# Recognition of a tenascin-N domain by a helical minibinder

The target is a fibronectin type-III domain of human tenascin-N, an extracellular matrix protein. The site spans several β-strands and adjoining loops, where small nonpolar patches lie among charged side chains.

Target sequence: SPTNVVTDRVTEDTATVSWDPVQAVIDKYVVRYTSADGDTKEMAVHKDESSTVLTGLKPGEAYKVYVWAERGNQGSKKADTNALTEID

Starting binder, 72 residues: SFRALFERYVALEKEYDPNRREEYLERFLALAREFKRESPVAYRKFIRMLRLFLEEDVGDDSIVREIERRLQ

Here is the predicted structure of the unmutated complex.
Amino acid sequence: SPTNVVTDRVTEDTATVSWDPVQAVIDKYVVRYTSADGDTKEMAVHKDESSTVLTGLKPGEAYKVYVWAERGNQGSKKADTNALTEID
Amino acid sequence: SFRALFERYVALEKEYDPNRREEYLERFLALAREFKRESPVAYRKFIRMLRLFLEEDVGDDSIVREIERRLQ
Repeated sequence: SPTNVVTDRVTEDTATVSWDPVQAVIDKYVVRYTSADGDTKEMAVHKDESSTVLTGLKPGEAYKVYVWAERGNQGSKKADTNALTEID
Repeated sequence: SFRALFERYVALEKEYDPNRREEYLERFLALAREFKRESPVAYRKFIRMLRLFLEEDVGDDSIVREIERRLQ
């Protein structure tokens, strides 16, 4: 699985998520983020990237972020982190 | 403040040990009371964060169910 998932440059509506890449051959990364009020979104990230920017986040809201790698129908174990957006 | 409580929650989530479930129940419960004192909205956010962690990472949501029962 990816390791050292962290958030960085957190604003009121964005956050940068980064991780250490996996050593294995993969097709892509998937990032899933869930707000404390229950909204969940996923996005795919190219296998050559190790970061992405989450947009459209609610201000002052807590998010749980999961990152994992996929190859075919197989997914790695998920790495996770938490973030709290700024109040505007 | 909500941010200070959030940071304490994240630290507790990170150190959680299922072999010490009863100890963590009491620690999460104490934190739940602090979120509730902050506001009803803060409490609901805490409960959702804790439930997600327990369901996805632990596979056992009994701690959050007990907290809800005690603080209803």

Binder helix 1 lies over target Asn82 and Leu84, while helix 3 runs from target Ala36 and Glu61 toward Tyr66. Both reach target Ala62 and Lys64. All structures and binding effects here are computed predictions, not laboratory measurements. Each candidate derives from the current lead, the best design so far, and only improvements are carried forward.

## Tryptophan in place of Lys45

Against the starting design, tryptophan in place of Lys45 gives far weaker predicted binding. The helix 3 lysine rests on target Ala36 and forms a salt bridge with target Glu61. The candidate has no reliable bound pose, plausibly because a bulky, neutral ring cannot replace that pairing.

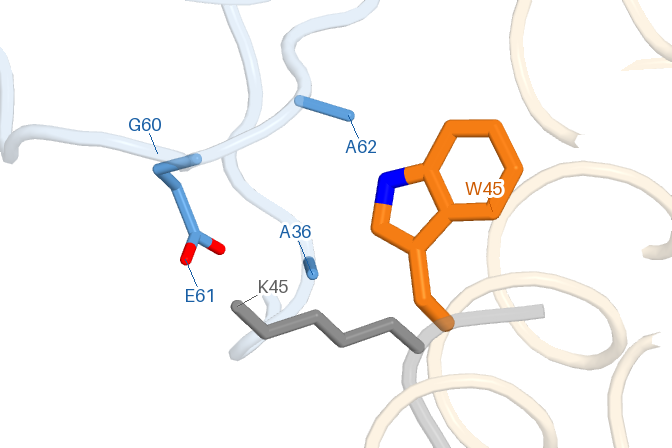
Tryptophan (orange) in place of Lys45 (gray), with target Ala36, Gly60, Glu61 and Ala62 (blue). Throughout, dashed lines are the polar contacts of just the one model drawn; the discussion ignores those that don't recur across predictions.

## Leucine in place of Met49

Leucine in place of Met49 is likely an improvement. This helix 3 position keeps its contact with target Ala62 and adds target Ala36. Binder Arg48 also gains target Gly38, although binder Asp57 loses its salt bridge to target Lys64. The branched side chain may fit the alanine patch better. This candidate becomes the current lead.

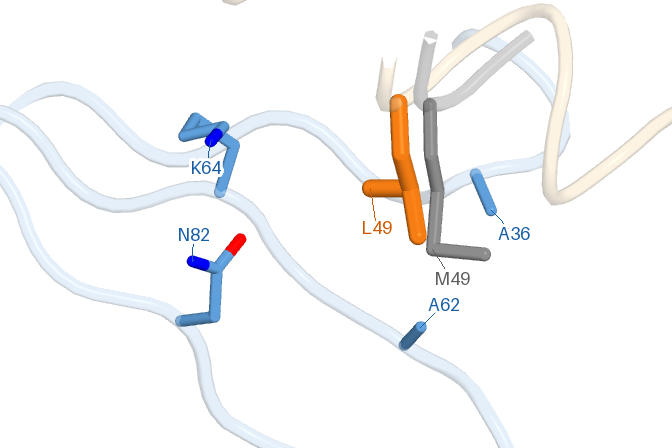
Leucine in place of Met49, with target Ala36, Ala62, Lys64 and Asn82.

## Glutamine in place of Glu13, tryptophan in place of Leu52

Carrying both mutations, the modelled complex appears far less stable than the current lead. Binder Glu13 ordinarily pairs with target Lys64 and hydrogen-bonds to target Asn82, while binder Leu52 sits against target Thr34. No dependable pose emerges, and lost charge cannot be separated from added bulk as the cause.

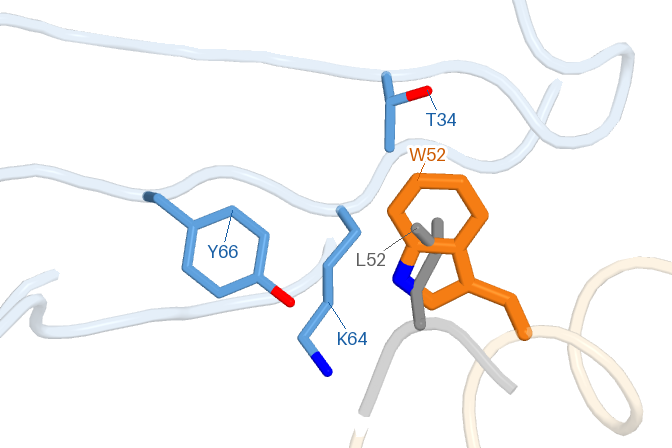
Tryptophan in place of Leu52, with target Thr34, Lys64 and Tyr66.

## Tyrosine in place of Phe6, threonine in place of Val10

Consider these two helix 1 mutations. Relative to the current lead, predicted affinity is lowered. Phenylalanine covers target Ala62, Asn82, Ala83 and Leu84; tyrosine hydrogen-bonds to the Ala83 backbone but packs only against Ala62 and Leu84. Threonine retains valine's contact with target Asn82. Either new hydroxyl may cost more to bury than it repays.

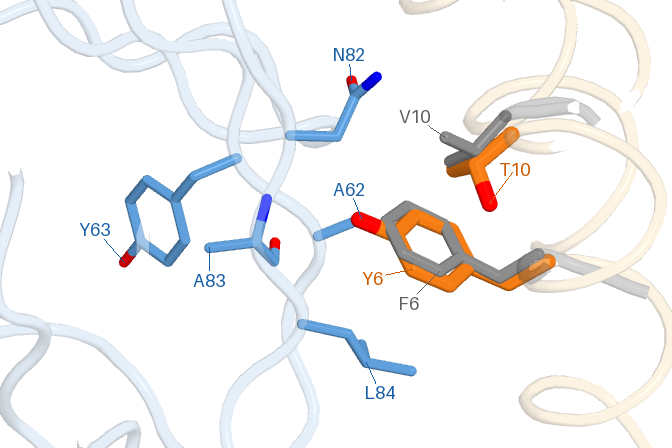
Tyrosine and threonine in place of Phe6 and Val10, with target Ala62, Asn82, Ala83 and Leu84.

## Arginine in place of Val41

Against the current lead, arginine in place of Val41 is predicted to be about equivalent. The helix 3 valine makes no lasting target contact, whereas arginine forms a salt bridge with target Asp37. Competition from water may leave this pair little net value. The mutation is set aside.

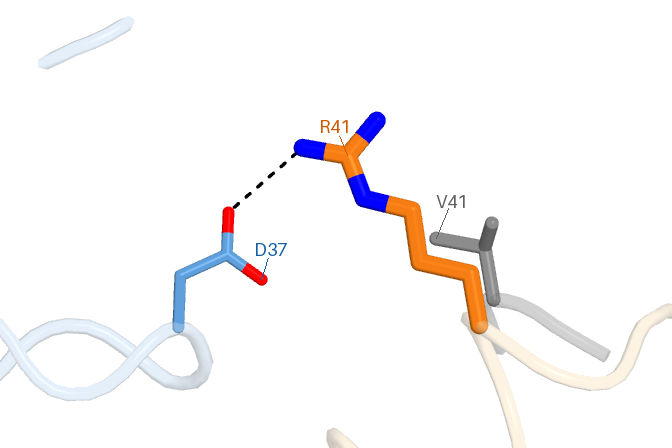
Arginine in place of Val41, with target Asp37.

## Threonine in place of Tyr9

Threonine in place of Tyr9 is likely a large setback. The helix 1 tyrosine only grazes target Lys64 and Asn82, yet without it the binder cannot be placed with confidence. The contacts do not explain this; the ring may support the binder's own fold.

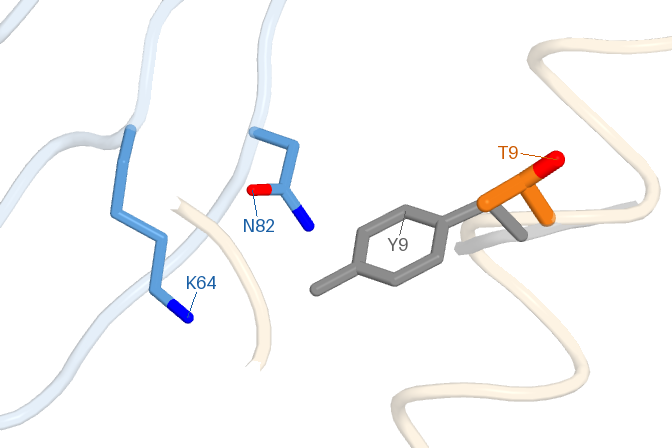
Threonine in place of Tyr9, with target Lys64 and Asn82.

## Threonine in place of Glu13

With threonine in place of Glu13, the computed complex appears less stable than the current lead. This helix 1 position loses its links to target Lys64 and Asn82, and binder Glu56 leaves target Tyr66. Removing a like charge near target Asp80 apparently fails to compensate, as does the renewed pairing of binder Asp57 with target Lys64.

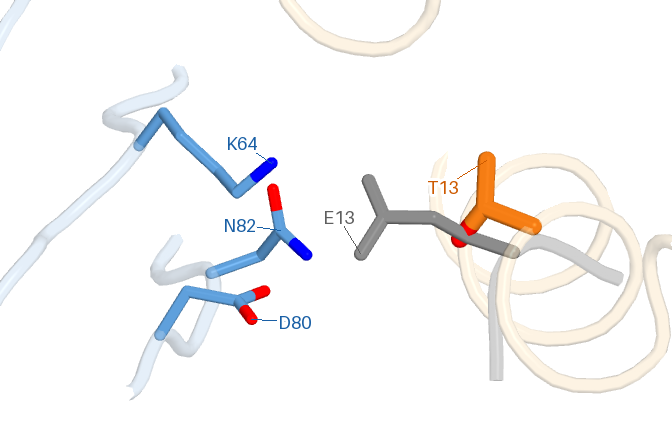
Threonine in place of Glu13, with target Lys64, Asp80 and Asn82.

## Alanine in place of Glu13

Consider alanine at the same position. Expected affinity falls far below that of the current lead. The same contacts disappear, and this time binder Asp57 does not take up target Lys64, which may explain the larger loss.

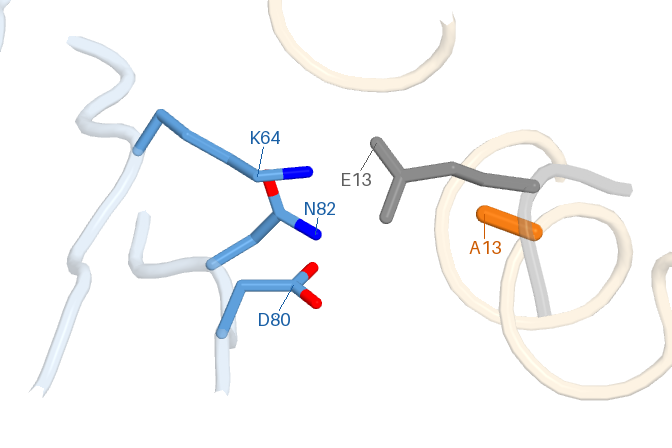
Alanine in place of Glu13, with target Lys64, Asp80 and Asn82.

## Leucine in place of Lys45

Compared with the current lead, leucine in place of Lys45 gives much weaker predicted binding. No trustworthy pose is found. Since leucine shares tryptophan's fate despite being smaller, the missing charge opposite target Glu61 is a likelier cause than bulk.

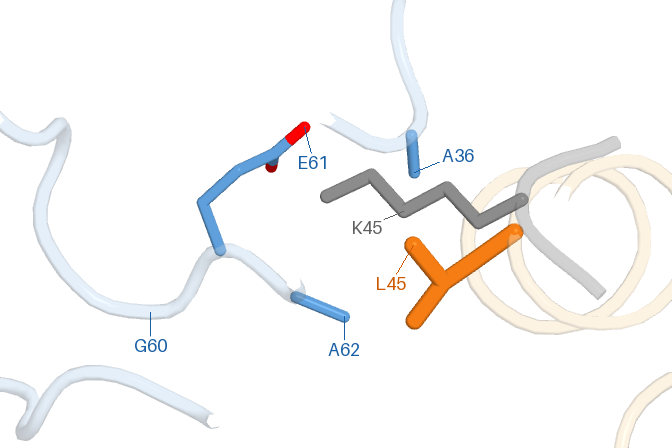
Leucine in place of Lys45, with target Ala36, Gly60, Glu61 and Ala62.

## Phenylalanine in place of Leu52

Phenylalanine in place of Leu52 is likely a major step backward. The residue keeps target Thr34, adds target Lys64 and makes a backbone hydrogen bond to target Tyr66. However, binder Arg48, Leu49 and Glu56 lose their packing against target Gly38, Ala36 and Tyr66, respectively. The ring may lever helix 3 out of position.

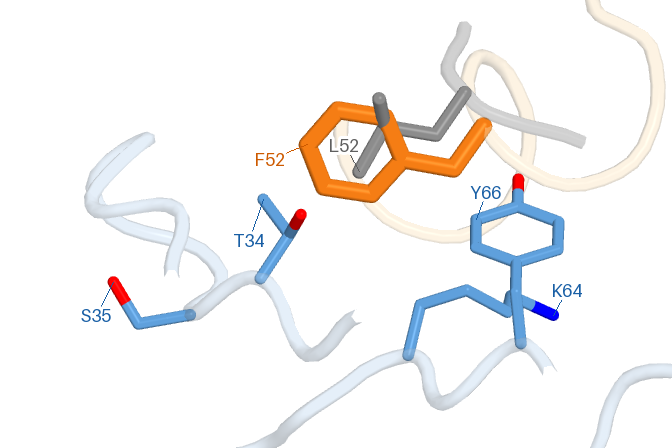
Phenylalanine in place of Leu52, with target Thr34, Ser35, Lys64 and Tyr66.

## Isoleucine in place of Arg3

Carrying isoleucine in place of Arg3, the modelled complex appears less stable than the current lead. Both side chains touch target Leu84 from helix 1, but isoleucine cannot hydrogen-bond to its backbone. That loss, with the withdrawal of binder Phe2 from the same leucine, probably accounts for the decline.

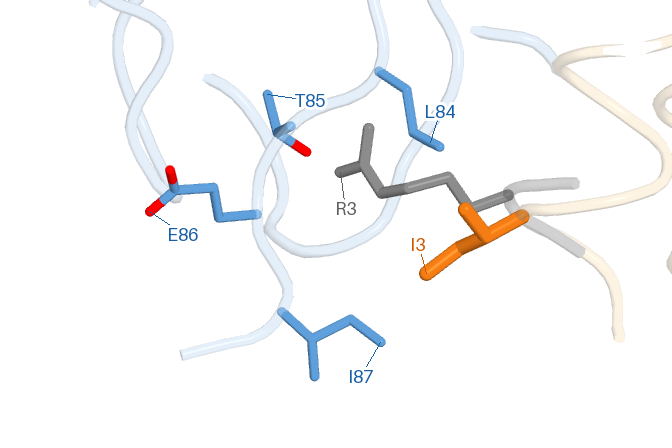
Isoleucine in place of Arg3, with target Leu84, Thr85, Glu86 and Ile87.

## Lysine in place of Arg48, valine in place of Glu56

Consider this helix 3 pair. Predicted affinity is about unchanged, and the current lead stands. Lysine still touches target Ala36 but loses arginine's hydrogen bond to that backbone and its packing against target Asp37 and Gly38. Valine gives up a salt bridge to target Arg32, keeps target Tyr66 and adds target Lys78. Gains and losses may cancel.

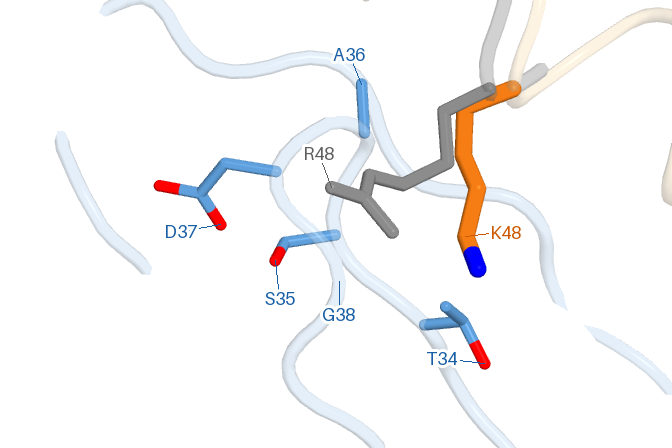
Lysine in place of Arg48, with target Ala36, Asp37 and Gly38.

## Glutamine in place of both Phe2 and Glu56

Against the current lead, the double glutamine candidate is computed to be roughly equivalent, and it is not retained. Position 2 releases target Leu84, which binder Glu7 and Val10 now touch. Position 56 keeps target Tyr66 without the bridge to target Arg32, again suggesting that this bridge is dispensable. Binder Phe6 and Leu49 shed some packing.

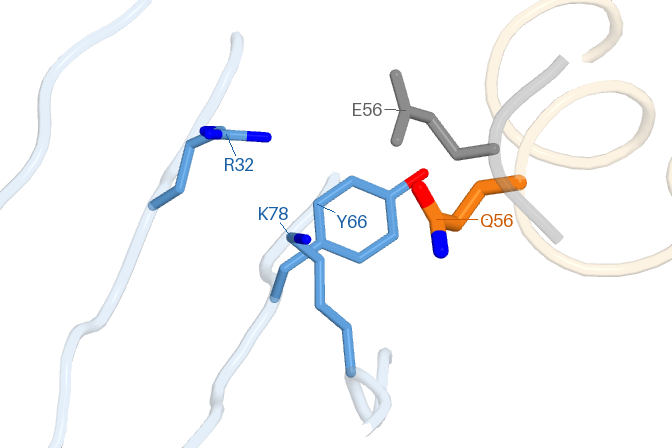
Glutamine in place of Glu56, with target Arg32, Tyr66 and Lys78.

## Arginine in place of Val41, asparagine in place of Glu56

Together, these mutations are likely an improvement. Arginine again pairs with target Asp37. Asparagine stays against target Tyr66 and trades the bridge to target Arg32 for hydrogen bonds to the target's Asp80 and Lys78 backbone. Binder Leu49 loses target Ala62. Since arginine alone changes little, asparagine probably contributes, by itself or in concert with it. Both enter the current lead.

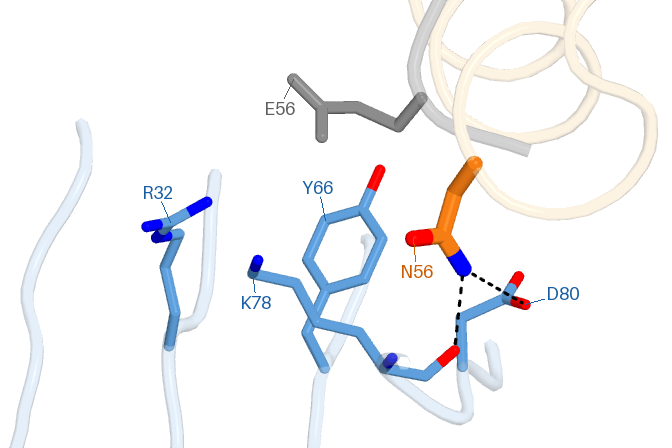
Asparagine in place of Glu56, with target Arg32, Tyr66, Lys78 and Asp80.

## Tyrosine in place of Arg3, asparagine in place of Leu52

Bearing these mutations, the predicted complex appears far less stable than the current lead. Binder Arg3 ordinarily hydrogen-bonds to the backbone of target Leu84 and Thr85, while binder Leu52 lies against target Thr34 and Lys64. The candidate has no convincing pose, and disruption at either position could be responsible.

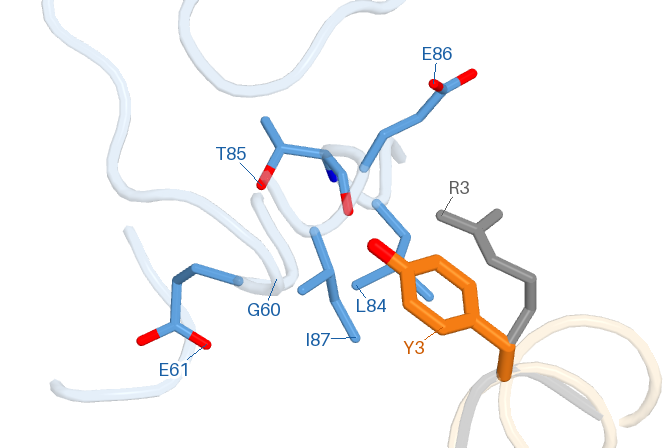
Tyrosine in place of Arg3, laid onto the earlier design's pose, with target Leu84, Thr85 and Glu86.

## Leucine in place of Asp57

Consider leucine in place of Asp57. Relative to the current lead, predicted affinity is raised. The helix 3 aspartate sits near target Asp80, which is also negative. Leucine makes no persistent target contact, so the gain plausibly comes from relieving that repulsion. The mutation is kept.

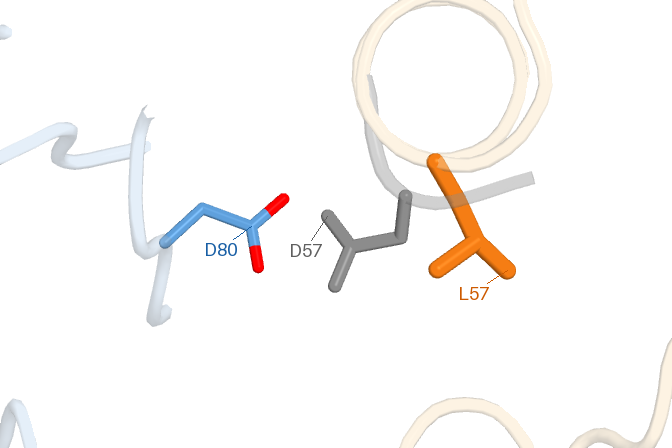
Leucine in place of Asp57, with target Asp80.

## The resulting design

The best design carries Arg41, Leu49, Asn56 and Leu57. Its interface is confidently modelled, and it is predicted to bind far better than the starting binder.

Final sequence: SFRALFERYVALEKEYDPNRREEYLERFLALAREFKRESPRAYRKFIRLLRLFLENLVGDDSIVREIERRLQ

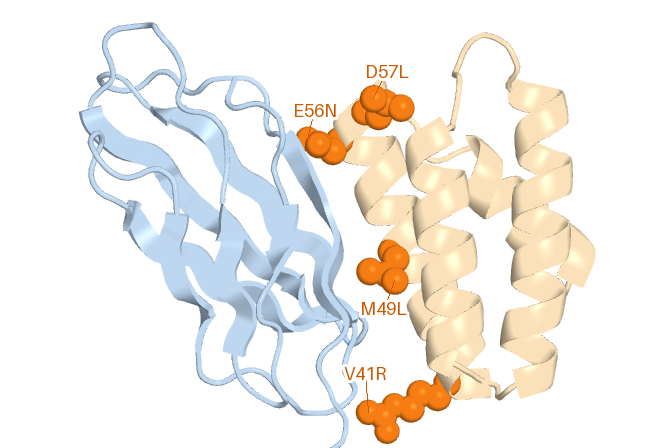
The final complex, with the target pale blue, the binder pale orange and the mutated side chains as orange spheres.

## What the target asks of a binder

On binder helix 1, the predictions favor arginine at 3 to hydrogen-bond to the target backbone, nonpolar Phe6 and Val10 over the strand bearing target Asn82, and glutamate at 13 for target Lys64 and Asn82. They also favor keeping binder Tyr9, despite its marginal contact.

On helix 3, they favor lysine at 45 opposite target Glu61, leucines at 49 and 52 for compact packing, and an uncharged residue at 57 near target Asp80. Binder Asn56, a short neutral hydrogen-bonding residue, is favored in company with Arg41. Binder positions 2 and 48 seem more tolerant, although they vary only in paired mutations.

The predictions argue against removing the charge at binder position 13 or 45, placing an aromatic ring at 52, or adding hydroxyls at 6 and 10 together. A new contact seems to offer little when it displaces the packing of its neighbors.